The target is a C2 domain-containing protein from Trichonephila, and the sequence may cover only one of its domains.

Target: MGRIFFVVYYENQEEKLHLFIKEVAFIQGRTGVTKIRNPFIRIYLLPQGKIFATTKVHFETLSPEYNEKFSEKILYHELEKTFLRFLLCDKMDDETYVSFGHVTVPLTEKNMRRNKMTWRDFERH

Starting nanobody, numbered sequentially along its chain: EVQLVESGGGVVQPGGSLRLSCVASRIILSETIVAWYRQTPGNQRDWLATIEVNGSLKYADSVKGRFTVSRDNAKNTVYLQMNSLRPEDTALYYCRDYKYFYWGQGTLVTVSS

All structures and effects on binding described here are computational predictions, and none has been measured in a laboratory.

The variant carrying A35L and F101L is predicted to behave as a severely compromised binder relative to the starting design, the initial reference. In that design, Ala35 of CDR1 rests against target Phe26, while Phe101 of CDR3 lies on target Phe5, Lys22, Glu23 and Met117. The variant cannot be placed reliably on the target. Leucine may crowd the first site or cover the second poorly, but the two effects cannot be separated.

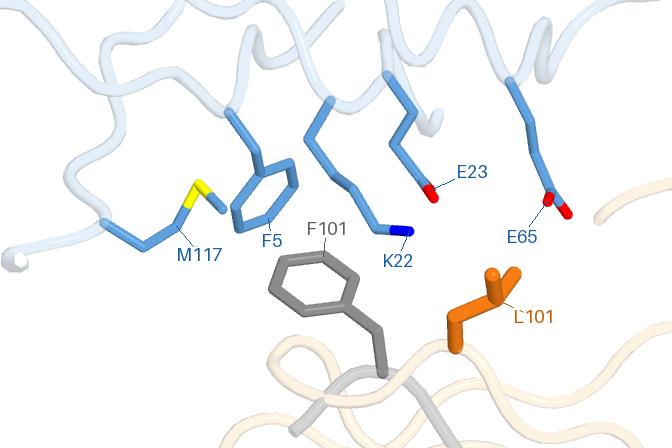
F101L laid onto the reference pose near target Phe5, Lys22, Glu23, Glu65 and Met117, with the old side chain gray, the new one orange and target residues blue. Dashes in these pictures mark polar contacts in a single prediction; only those that persist from model to model count as bonds in the text.

When R96N and F101E are evaluated together, the result is a far looser predicted binder than the reference. Arg96 in CDR3 forms salt bridges with target Glu23 and Glu65, although it also lies near the positive target Lys22. Asparagine gives up that charge, and glutamate replaces the ring at 101 with an acid close to target Glu23. Either could account for the absence of a convincing pose.

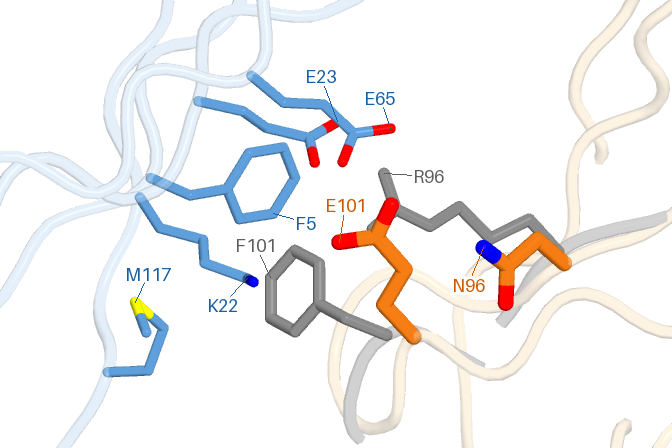
R96N and F101E laid onto the reference pose beside target Phe5, Lys22, Glu23, Glu65 and Met117.

The K58F variant is expected to bind the target much worse. Lys58 of CDR2 sits close to target Arg3, so removing its positive charge might seem to relieve a repulsion. Yet the phenylalanine variant has no dependable pose, and the contacts of this reference do not explain why.

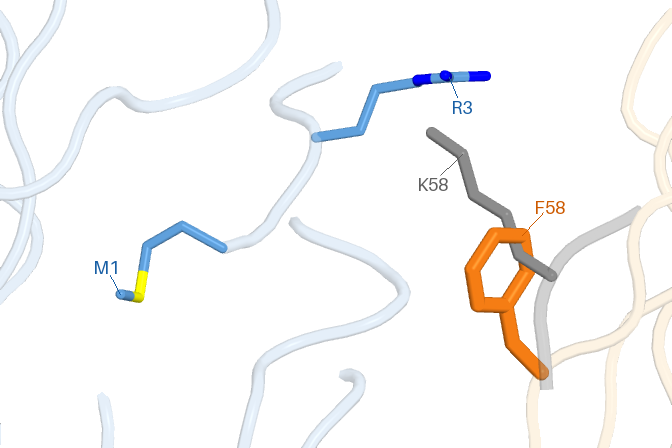
K58F with target Met1 and Arg3.

With Y98F, predicted binding stays put. Tyr98 in CDR3 packs against target Phe5, Ala25 and Phe26, and phenylalanine keeps the same partners. This suggests that the ring does the work on this nonpolar patch and the hydroxyl adds little. The reference keeps its tyrosine.

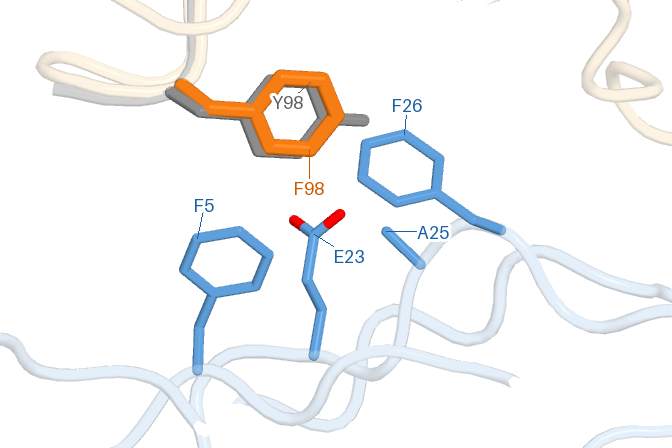
Y98F among target Phe5, Glu23, Ala25 and Phe26.

Modelled binding, given E52I and F101G, drops steeply. Glu52 of CDR2 forms a salt bridge with target Arg3, which isoleucine cannot make, and glycine removes the entire side chain that covered target Phe5 and Met117. No trustworthy complex emerges. Because a charge pair and a packing surface are removed together, the cost of each is unknown.

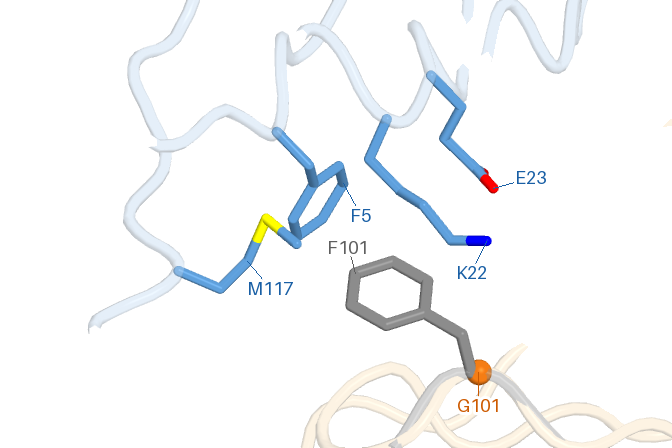
F101G laid onto the reference pose near target Phe5, Lys22, Glu23 and Met117.

Variant F101M behaves, in prediction, as a badly weakened binder. This edit isolates position 101, and the variant loses its well-defined pose even though methionine is hydrophobic and fairly large. The surface formed by target Phe5, Met117, Lys22 and Glu23 therefore seems to need a broad, rigid ring, for which a flexible chain is a poor substitute.

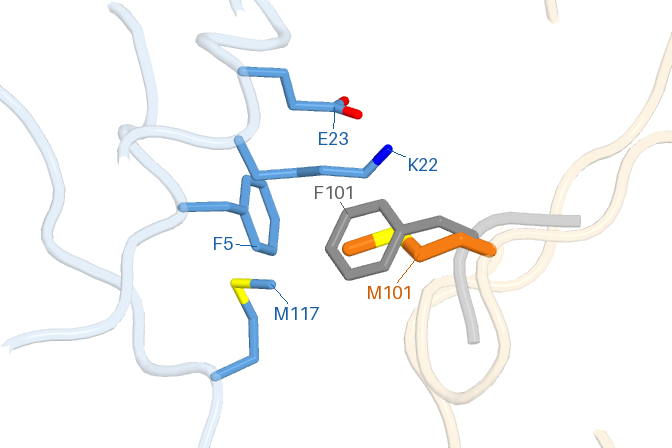
F101M beside target Phe5, Lys22, Glu23 and Met117.

The next pair evaluated is K58N with F101L, and the resulting binder is computed to be much looser than the reference. Asparagine removes the positive charge near target Arg3, while leucine again takes the ring away from target Phe5 and Met117. The binding mode becomes uncertain. Loss of the ring could suffice, judging by the methionine variant, so little can be concluded about Asn58.

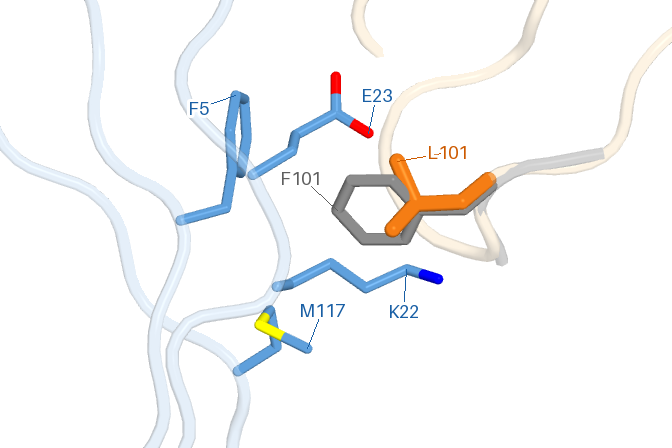
F101L laid onto the reference pose, with target Phe5, Lys22, Glu23 and Met117.

The variant with V53I and L57T is predicted to bind about as well as the reference. Neither CDR2 position makes a persistent contact with the target, before or after editing. A slightly larger side chain at 53 and a smaller, more polar one at 57 are probably tolerated for that reason. The pair is not carried forward.

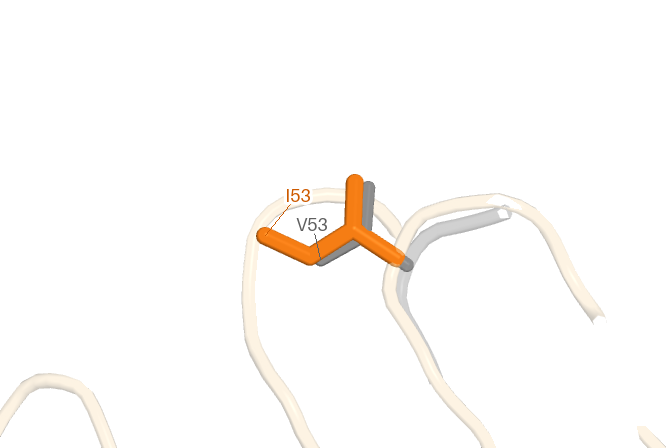
V53I, with no target residue close enough to be drawn.

What I33E does to predicted binding is to lower it. Ile33 of CDR1 only grazes target Arg3, Phe5, Phe26 and Trp119, yet the glutamate variant lacks a reliable pose. An acid could in principle pair with target Arg3, but the other neighbours are aromatic, and placing a charge among them plausibly costs more than it returns.

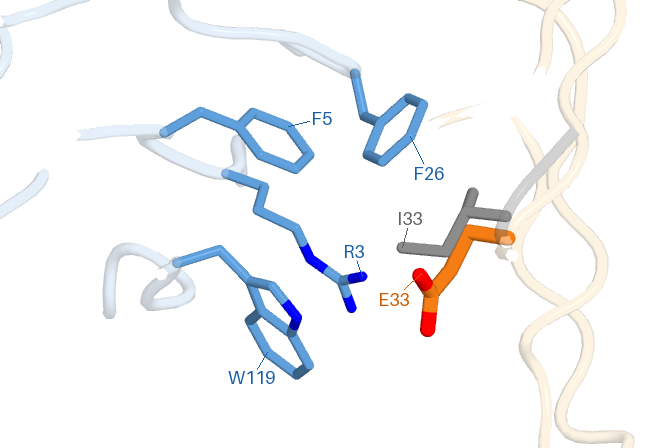
I33E near target Arg3, Phe5, Phe26 and Trp119.

Computed binding, given R96Y, falls sharply. Tyrosine ends the repulsion between Arg96 and target Lys22, but it cannot form the salt bridges to target Glu23 and Glu65, and the variant finds no settled position. With no accompanying edit, the result suggests that a positive charge facing these acids is worth more than relief from the neighbouring lysine.

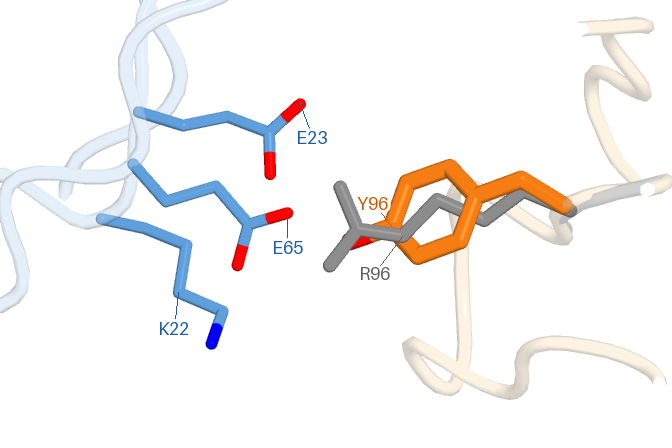
R96Y laid onto the reference pose beside target Lys22, Glu23 and Glu65.

The variant combining K58P and F101L is modelled as a heavily compromised binder. Proline removes the charge near target Arg3 and constrains the CDR2 backbone, while leucine offers target Phe5 and Met117 less surface than phenylalanine does. Again no credible pose is obtained. Leucine at 101 has now fared poorly with several different partners, which points to the shared edit without clearing the proline.

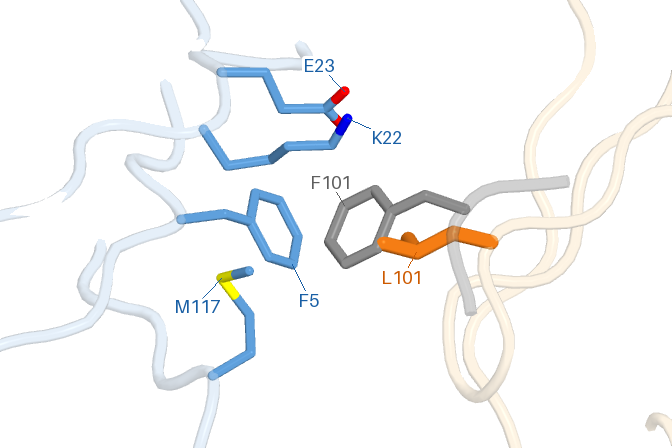
F101L with target Phe5, Lys22, Glu23 and Met117.

Evaluation of Y59W yields a tighter predicted binder than the reference. Tyr59 in CDR2 has no lasting contact with the target, whereas Trp59 makes a hydrogen bond through its backbone to target Gln28. Since the indole does not form this bond, its effect is probably indirect, perhaps settling the main chain into a better position. The variant becomes the reference.

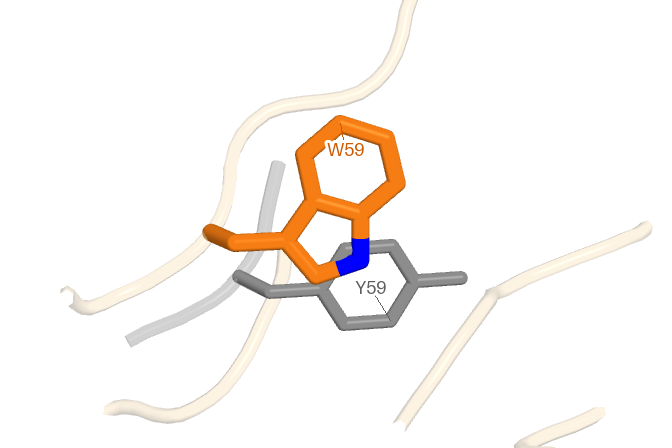
Y59W, with no target residue near enough to be drawn.

The variant with T50V and R96K is expected to bind the target far better. In CDR2, Val50 rests on target Phe26 as Thr50 did, but presents a methyl group in place of a hydroxyl, which should suit an aromatic neighbour. Lys96 retains the salt bridges to target Glu23 and Glu65 and no longer shows the unfavorable approach to target Lys22. In addition, framework Trp47 now packs against target Ile27 and forms a hydrogen bond with its backbone. The gain cannot be assigned to either edit alone, and both enter the reference.

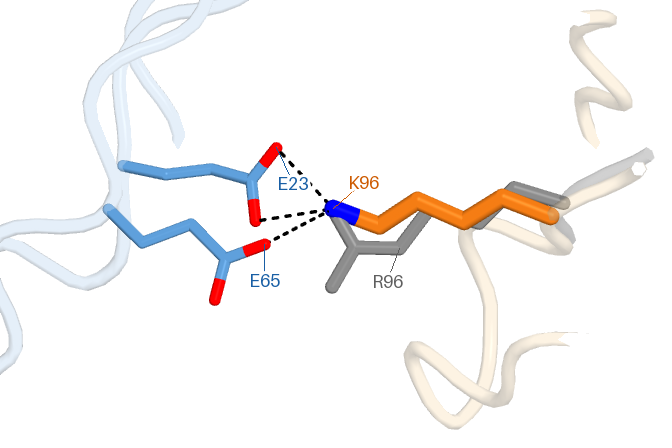
R96K facing target Glu23 and Glu65.

With V50M and Y98V, predicted binding goes down markedly. Val50 and Tyr98 both contact target Phe26, and Tyr98 also covers target Phe5 and Ala25. Methionine may be too long for a site that accommodates threonine and valine, while valine at 98 lacks the ring shared by tyrosine and phenylalanine. The variant's placement is too uncertain to distinguish these explanations.

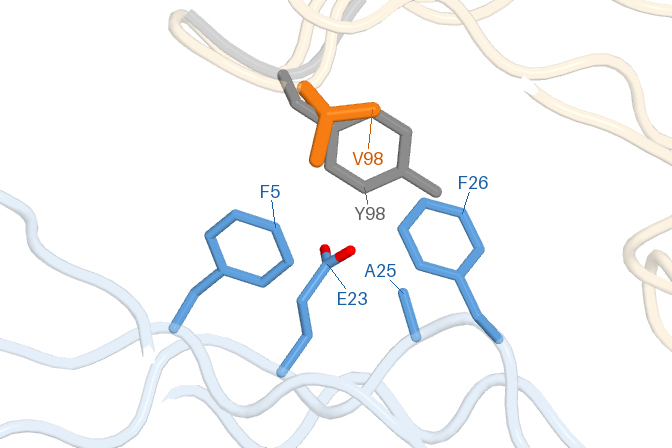
Y98V near target Phe5, Glu23, Ala25 and Phe26.

Expected binding, given I33R and F101Y, declines greatly. In the present reference, Ile33 packs against target Phe5 and Phe26, and arginine would bring a charge onto those rings, probably near target Arg3 as well. Tyrosine preserves the ring at 101 but adds a hydroxyl to the contact with target Phe5, Lys22, Glu23 and Met117. No firm pose results. The earlier loss with glutamate at 33 casts suspicion on arginine, although tyrosine may also contribute.

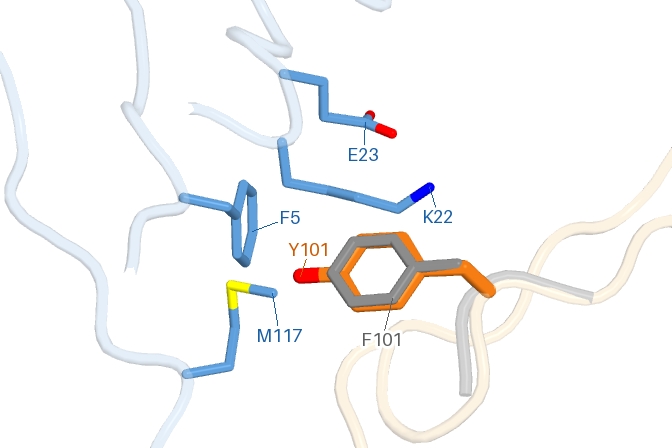
F101Y laid onto the reference pose beside target Phe5, Lys22, Glu23 and Met117.

Variant F101W is predicted to behave as a binder equivalent to the reference. Tryptophan lies against target Phe5, Lys22, Glu23 and Met117, just as phenylalanine does. Set beside the methionine result, this supports a preference for an aromatic face, with no evident reward for enlarging it. Phe101 is retained.

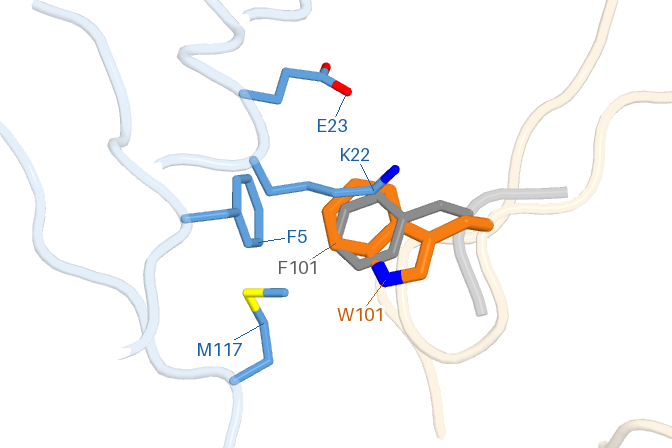
F101W against target Phe5, Lys22, Glu23 and Met117.

When L57T and K58F are evaluated together, the modelled binder is tighter than the reference. Position 57 remains out of steady contact. Lys58, which in this reference lies near target Arg3 and forms a salt bridge with target Asp121, gives way to a phenylalanine that packs on target Phe26. Aromatic packing and relief of repulsion may outweigh the lost bridge, though a contribution from Thr57 cannot be excluded. The same K58F edit was strongly unfavorable in the starting design, so its effect apparently depends on Thr57 or on the edits acquired since. Both edits are carried forward.

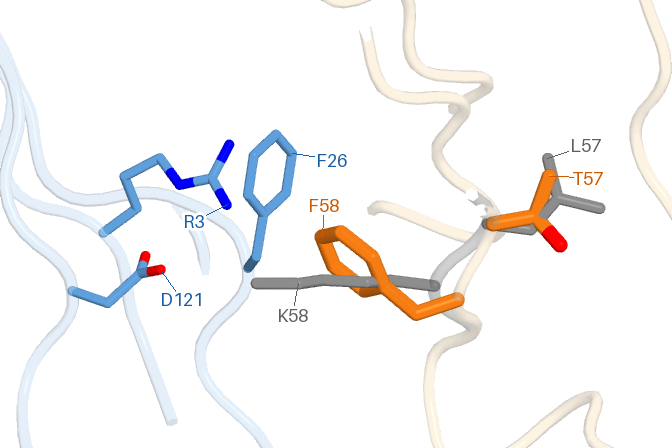
L57T and K58F with target Arg3, Phe26 and Asp121.

The variant with W59L and K96W is computed to bind the target much worse. Leucine replaces the tryptophan whose backbone bonds to target Gln28, and tryptophan at 96 removes the charge paired with target Glu23 and Glu65. The complex is no longer predicted with confidence. Loss of the salt bridges is a plausible cause, as with R96Y, but the share due to Leu59 is unresolved.

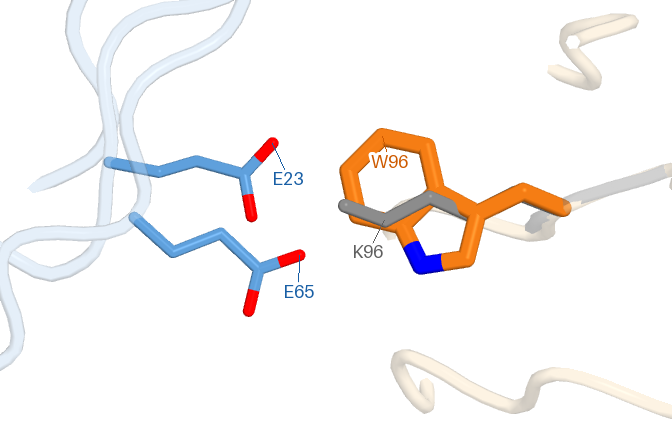
K96W laid onto the reference pose near target Glu23 and Glu65.

The best design overall carries T50V, L57T, K58F, Y59W and R96K. It has a confidently modelled interface and is predicted to bind far better than the starting nanobody.

Final sequence: EVQLVESGGGVVQPGGSLRLSCVASRIILSETIVAWYRQTPGNQRDWLAVIEVNGSTFWADSVKGRFTVSRDNAKNTVYLQMNSLRPEDTALYYCKDYKYFYWGQGTLVTVSS

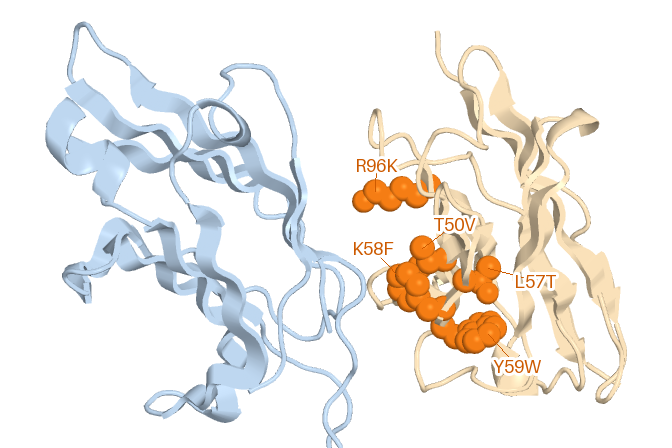
The whole final complex, with the target pale blue, the binder pale orange and the side chains that differ from the start shown as orange spheres.

The predictions favor a binder that surrounds the target's loop residue Phe26 with nonpolar side chains, here Ile33, Ala35, Trp47, Val50, Phe58 and Tyr98. Compact residues appear safest at 35 and 50, although larger ones were tried only alongside other edits, and the benefit of Phe58 depends on its context. Aromatic rings are favored over the target's strand residue Phe5 and its neighbours: tyrosine or phenylalanine at binder position 98, and phenylalanine or tryptophan at 101.

Around this core, the predictions favor a positive charge at binder position 96 facing target Glu23 and Glu65, with lysine in the best design. Binder Glu52 pairs with target Arg3 and is prudent to keep, though it was never edited alone. Further support comes from Trp47 against target Ile27, Gln28 and Leu62, and from the backbones of Trp59 and Asp61 bonding to target Gln28. Framework Tyr37 rests on target Ser63, and Gln44 bonds to the backbone of target Phe59. Binder positions 53 and 57 appear to allow some latitude. The changes to avoid, on these predictions, are a charge at 33, an uncharged residue at 96, and the loss of a ring at 101 or, less certainly, at 98.